Target, a thioredoxin from Oceanispirochaeta: MTDLKDMQEIQDLMSSDGFHLFYLSRPACGVCTAVKEKVLVLLEDFPHIDSYYVNLDLVPEAAGQFSIFTIPAILLYVNGSEYVREARYLSITDLEHQIRRPYELAFNPS

Starting binder, a 73-residue miniprotein: NNPFKDKDGTFDEKLLKAVLRFRLKKQMKQGVKTIEEFIELNRDIIDELTEEEYQIALKILEEAMAEFRRENQ

Backbone model:
Amino acid sequence: MTDLKDMQEIQDLMSSDGFHLFYLSRPACGVCTAVKEKVLVLLEDFPHIDSYYVNLDLVPEAAGQFSIFTIPAILLYVNGSEYVREARYLSITDLEHQIRRPYELAFNPS
Amino acid sequence: NNPFKDKDGTFDEKLLKAVLRFRLKKQMKQGVKTIEEFIELNRDIIDELTEEEYQIALKILEEAMAEFRRENQ
Repeated sequence: MTDLKDMQEIQDLMSSDGFHLFYLSRPACGVCTAVKEKVLVLLEDFPHIDSYYVNLDLVPEAAGQFSIFTIPAILLYVNGSEYVREARYLSITDLEHQIRRPYELAFNPS
Repeated sequence: NNPFKDKDGTFDEKLLKAVLRFRLKKQMKQGVKTIEEFIELNRDIIDELTEEEYQIALKILEEAMAEFRRENQ
């Protein structure tokens, strides 16, 4: 995952082509590190997804921009459109299912 | 099997829009110029749509193609 420290960089990536996954957290979130590691393992199955870390202590305006009220939070943007939003007690199994549908339809035509 | 229907049989227009926009932009960069050409190259998803869903897809493609052409001007 790439560490994003600037709201303009986040906005540019949100609107860009491709699959962009944003992981939003804070250092004080005790479970966020373990969840992040599980997400990293999951993303090994999705090589065309670019992933990003957003530290809300460093980029607090991102919480408002994304309307994030709980952490950890995960957003998937596809060609400038939000498709997946998971937060709080996110399930890696549910996340995988939500990512896989658009990913396979986008990258695995028959 | 319609890949754009959830387990309840509810049509997921958000998924259709995301997939069509992604494929259209990619294929326009590869030389596709018309919606008819796109449809022929994407029969794998287009042929699974009902008539009503197909009309929704056409509207999405028309709007997306116009948008993407403006981005390239």

The site on the target combines a helical stretch (R101, P102, L105, A106, F107), strand residues including F19, V78 and Y83, and loop residues including D17, G18 and N79. The binder meets it with its N-terminal loop and first helix. All structures and binding effects here are computed, and none is measured. Each mutation is made in the parent, the best design so far.

Is the L15K mutant a weaker or stronger partner for the target?

Prediction: Weaker. The binder's L15, in the first helix, nestles among target Y83, R101, P102 and L105. With lysine, no reliable complex emerges, probably because a charge sits poorly among these rings and aliphatic chains, especially beside an arginine.

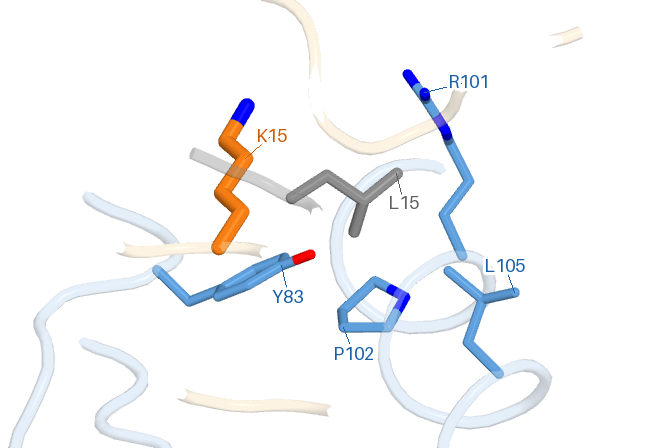
L15K with target Y83, R101, P102 and L105; close-ups show the old side chain gray, the new one orange and target residues blue. Dashes in these pictures mark polar contacts in a single prediction; only those that persist from model to model count as bonds in the text.

Does F22W make the binder stick better?

Prediction: No, it makes binding worse. F22, further along the helix, fills a largely nonpolar pocket of target G18, F19, V78, N79, A106 and F107. Tryptophan leaves the binding mode uncertain, suggesting that its double ring does not fit.

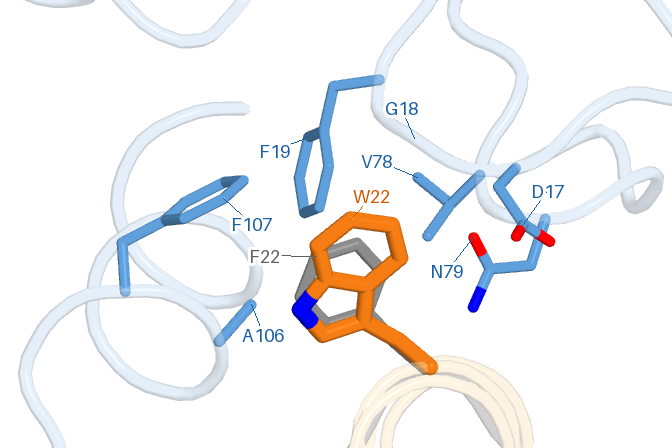
F22W with target D17, G18, F19, V78, N79, A106 and F107.

What is the effect of K25F on binding?

Prediction: Strongly positive. K25, in the same helix, forms a salt bridge with target D17. Phenylalanine gives that up but lies against both D17 and N79, while binder D6 gains a salt bridge to target R101. Covering this loop with a ring may be worth more than an exposed ion pair. K25F becomes the parent.

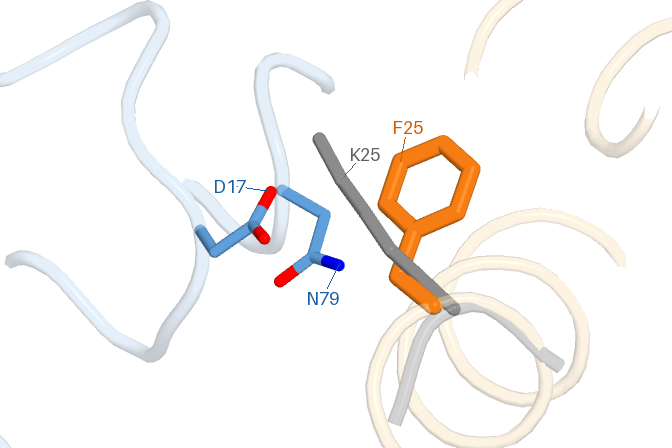
K25F with target D17 and N79.

Would ordering L15F give me a better binder?

Prediction: No, a much worse one. Leucine's contacts with target Y83, R101, P102 and L105 give way to an unresolved binding mode. Since lysine also fares badly, this spot seems to need leucine's shape as well as its nonpolar character.

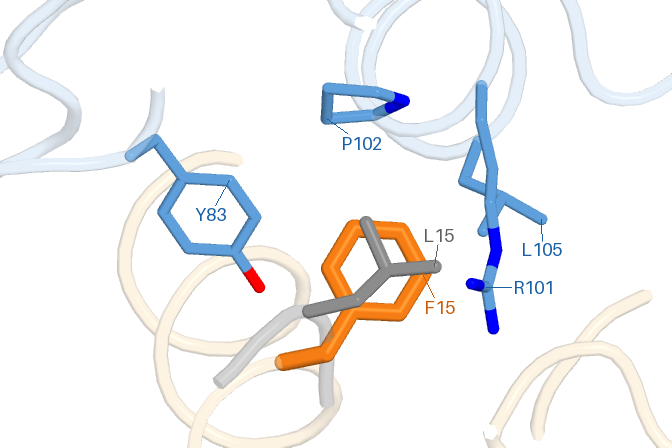
L15F with target Y83, R101, P102 and L105.

Is T10Q bad news for binding?

Prediction: Yes. Neither side chain at this loop position keeps a hold on the target. Binder K5, A18 and R23 gain contacts with target R101, Y83 and P109 respectively, but the D6 salt bridge to R101 disappears. A shift in the binder's loop may be responsible.

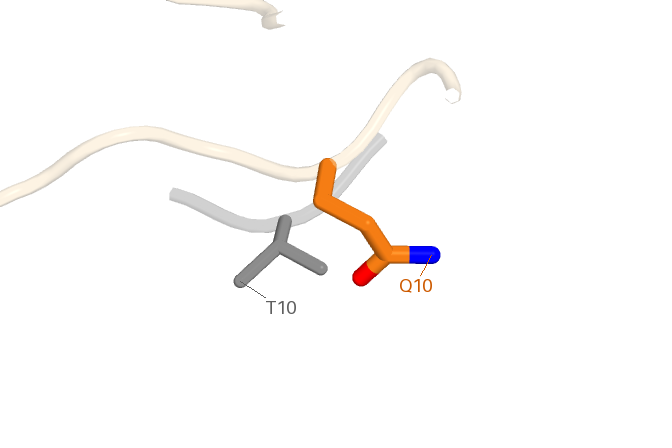
T10Q, with no target residue near enough to draw.

Would R21M bind better or worse than the parent?

Prediction: About the same. R21, in the first helix, hydrogen-bonds to target N79 through both side chain and backbone. Methionine keeps the backbone bond and rests against N79, perhaps offsetting the lost bond and the contacts binder F22 and F25 lose with target V78 and N79. The parent keeps arginine.

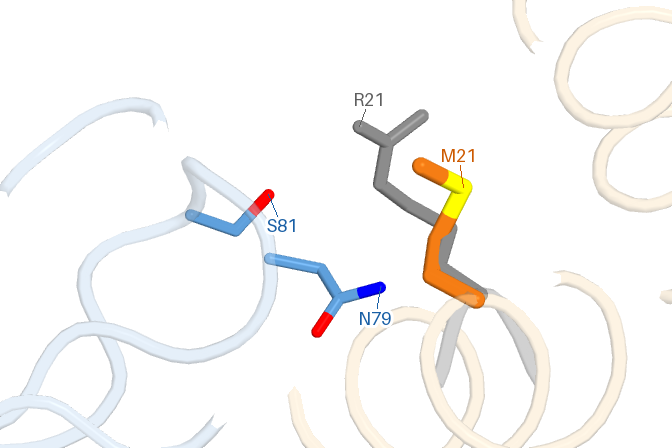
R21M with target N79 and S81.

Is R23N a weaker or stronger partner?

Prediction: Much weaker. R23 reaches from the first helix to hydrogen-bond with the backbone of target L105. With asparagine, the binder cannot be placed reliably. The shorter side chain probably cannot span that gap, and it is also less suited to a helix.

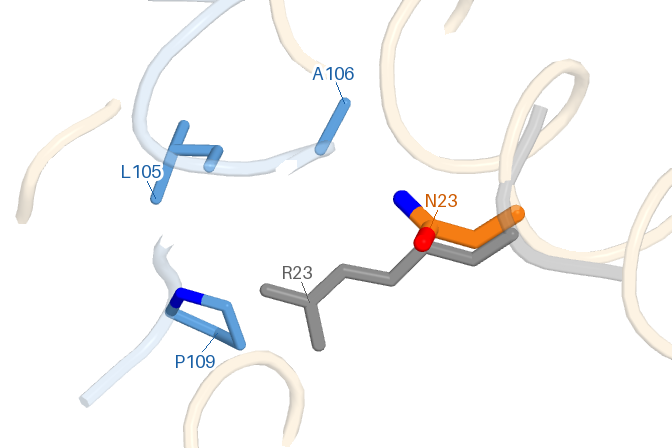
R23N with target L105, A106 and P109.

Does F22A improve the binder's grip?

Prediction: No, it makes binding far worse. Alanine removes the ring from the pocket around target F19, V78, A106 and F107, and no dependable arrangement remains. Together with the tryptophan result, this suggests a pocket sized for phenylalanine.

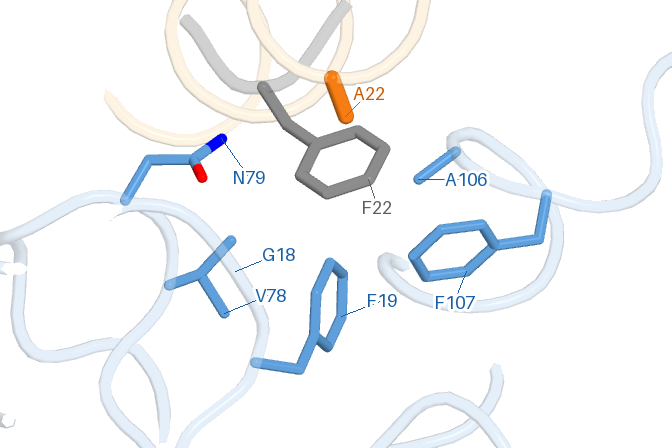
F22A with target G18, F19, V78, N79, A106 and F107.

What effect does N1Q have?

Prediction: Positive. Neither amide at the binder's N-terminus makes lasting contact with the target, and binder R21 loses the hydrogen bond from its own backbone to target N79. The contacts do not explain the gain. N1Q joins K25F in the parent.

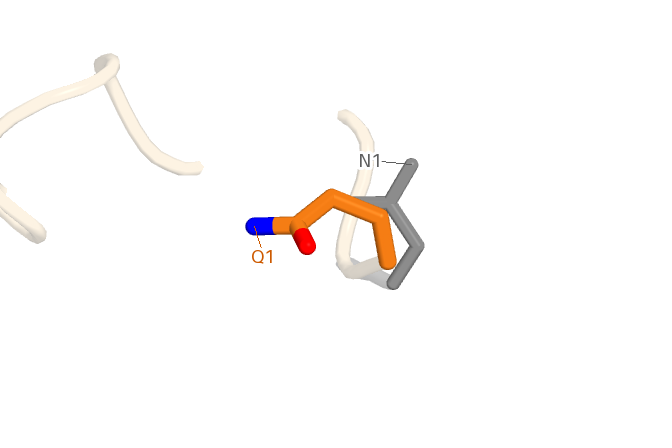
N1Q, with no target residue near enough to draw.

Would F4Y be a better binder to order?

Prediction: No, a far worse one. Both rings lie against target L105 from the N-terminal loop. The added hydroxyl may be awkward to accommodate in nonpolar surroundings, though the unchanged contact does not show this.

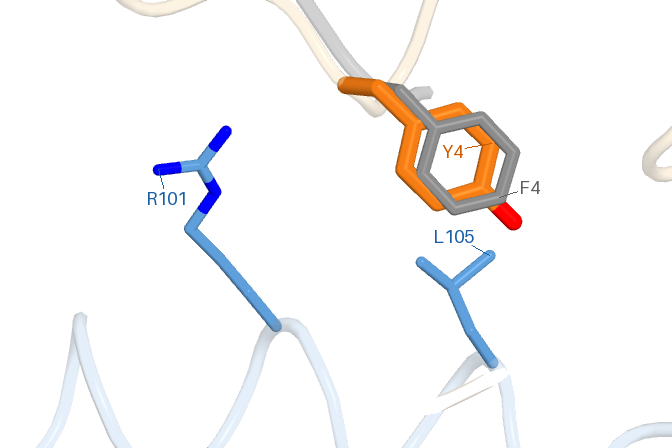
F4Y with target R101 and L105.

Does I45L spell trouble for binding?

Prediction: Yes, serious trouble. This second-helix position only grazes target L105 with either side chain, and binder K14 and A18 even gain contacts with target Y83. The interface offers no explanation; moving the side chain's branch might disturb the binder's own packing.

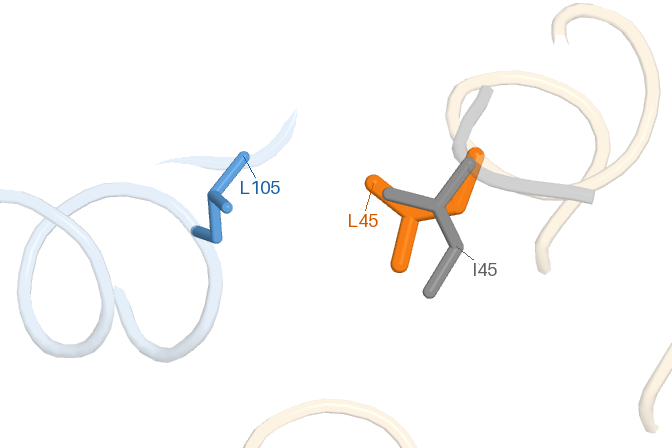
I45L with target L105.

Would K14I bind better or worse than the parent?

Prediction: Far worse. Both side chains lean on target Y83 from the first helix. Lysine's flexible chain may suit that ring while leaving its charged tip free for polar partners, which stiff, branched isoleucine cannot offer.

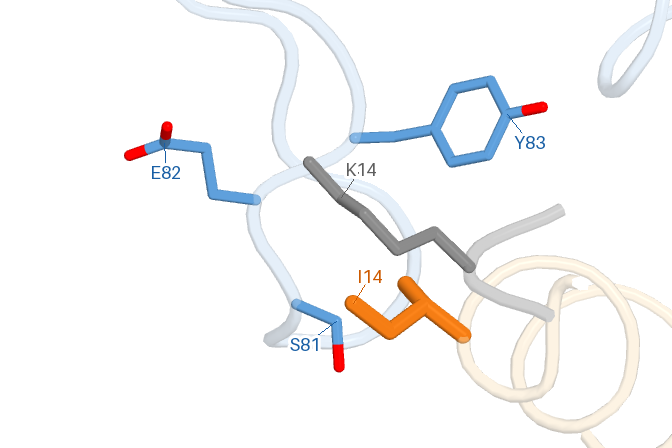
K14I with target S81, E82 and Y83.

Is V19M a weaker or stronger partner?

Prediction: Much weaker. The binder's V19, in the middle of the first helix, sits against target P102 and L105. Methionine yields no trustworthy complex, probably because the longer chain crowds the target's helix.

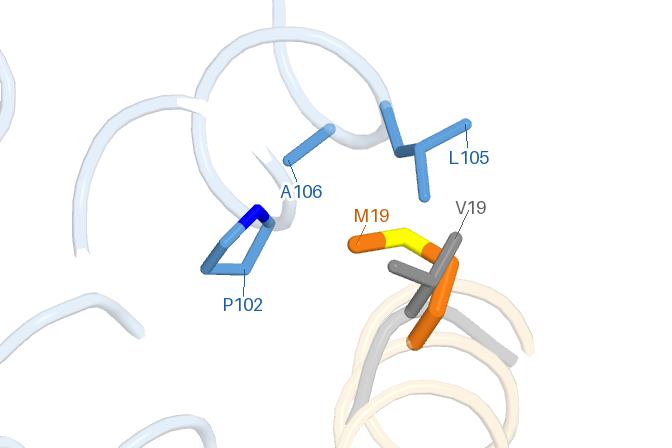
V19M with target P102, L105 and A106.

Does A18V make the binder stick better?

Prediction: Yes, it improves binding. The neighboring A18 touches target V78, and valine reaches both V78 and Y83, plausibly filling spare nonpolar space. Binder K14 gains a hydrogen bond to the Y83 backbone, while D12 and L15 lose their contacts with Y83, and F22 its contact with target G18. A18V is carried into the parent.

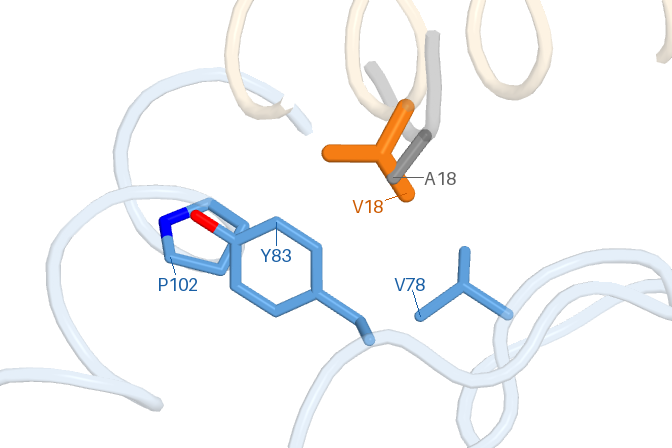
A18V with target V78, Y83 and P102.

What is the effect of P3E?

Prediction: Neutral. In the N-terminal loop, proline and glutamate both touch target L105 and hydrogen-bond through their backbone to target R101. That bond does not appear to need proline, and the added charge finds no salt bridge. The parent stays unchanged.

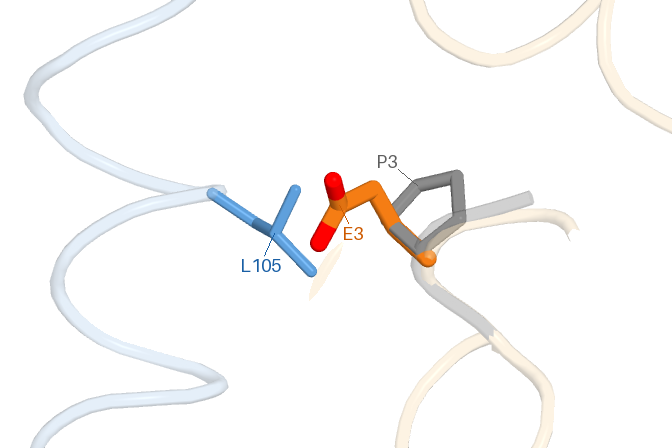
P3E with target L105.

Would ordering K5Q give me a better binder?

Prediction: No, an equivalent one. Lysine and glutamine at this loop position each just brush target R101, so the charge probably matters little. The parent keeps lysine.

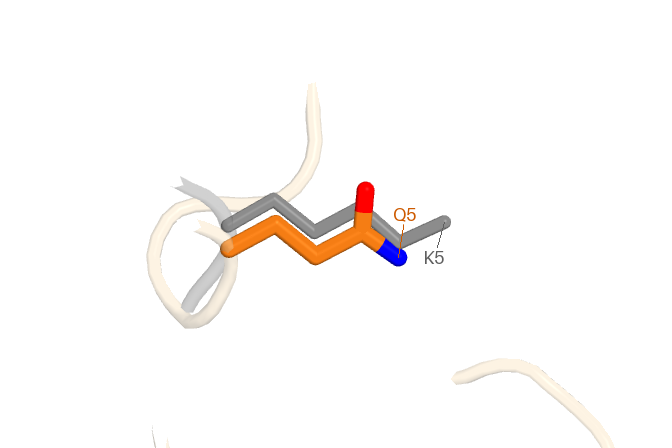
K5Q, with no target residue near enough to draw.

Is P3W bad news for binding?

Prediction: Yes. Tryptophan keeps proline's contact with target L105 and its backbone bond to R101, and binder K5 adds another backbone bond to R101. These contacts do not account for the decline. Since glutamate is tolerated, the bulky ring is a likelier cause than the loss of proline.

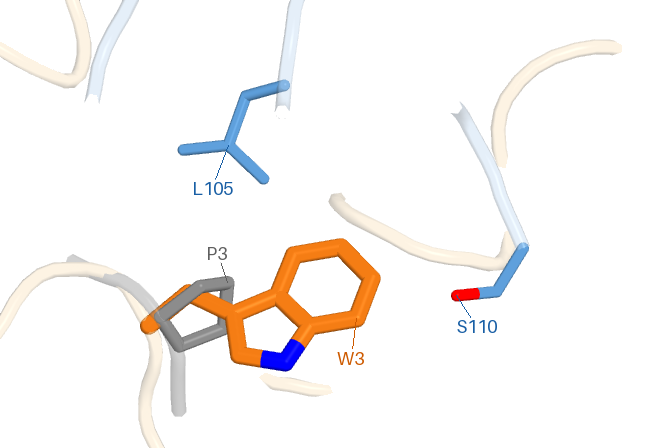
P3W with target L105 and S110.

The best design is N1Q/A18V/K25F, predicted to bind far better than the start, with a confidently modelled interface.

Its sequence: QNPFKDKDGTFDEKLLKVVLRFRLFKQMKQGVKTIEEFIELNRDIIDELTEEEYQIALKILEEAMAEFRRENQ

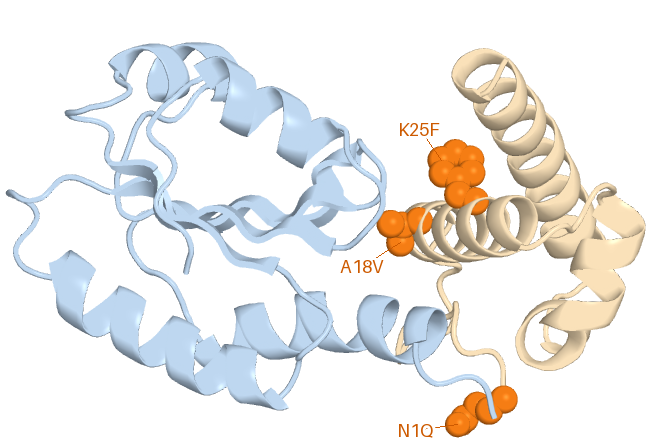
The final complex, with the target pale blue, the binder pale orange and the side chains that differ from the start as orange spheres.

For this target, the predictions favor a closely fitted nonpolar face on the binder's first helix. It carries L15 against target R101, P102 and L105, V19 against L105, and F22 in the pocket of target F19, V78, A106 and F107. The modelled gains at the interface come beside that core, from valine at 18 against target V78 and Y83 and phenylalanine at 25 against target N79. From the loop, F4 also covers target L105.

Around this face, the predictions favor long polar side chains: binder R23 reaching the backbone of target L105, and K14 lying along target Y83. Binder D6 and D12 pair with target R101, and K29 with target D17, though none of the three is tested by mutation. Positions 3, 5 and 21 allow some substitution, and glutamine is favored at 1 for no evident reason.

The changes predicted to hurt are charge or an aromatic ring at 15, extra length at 19, a larger or much smaller residue at 22, a short side chain at 23, isoleucine at 14, a hydroxyl on F4 and tryptophan at 3. Binder T10 and I45 are also best left alone, despite having little or no contact with the target.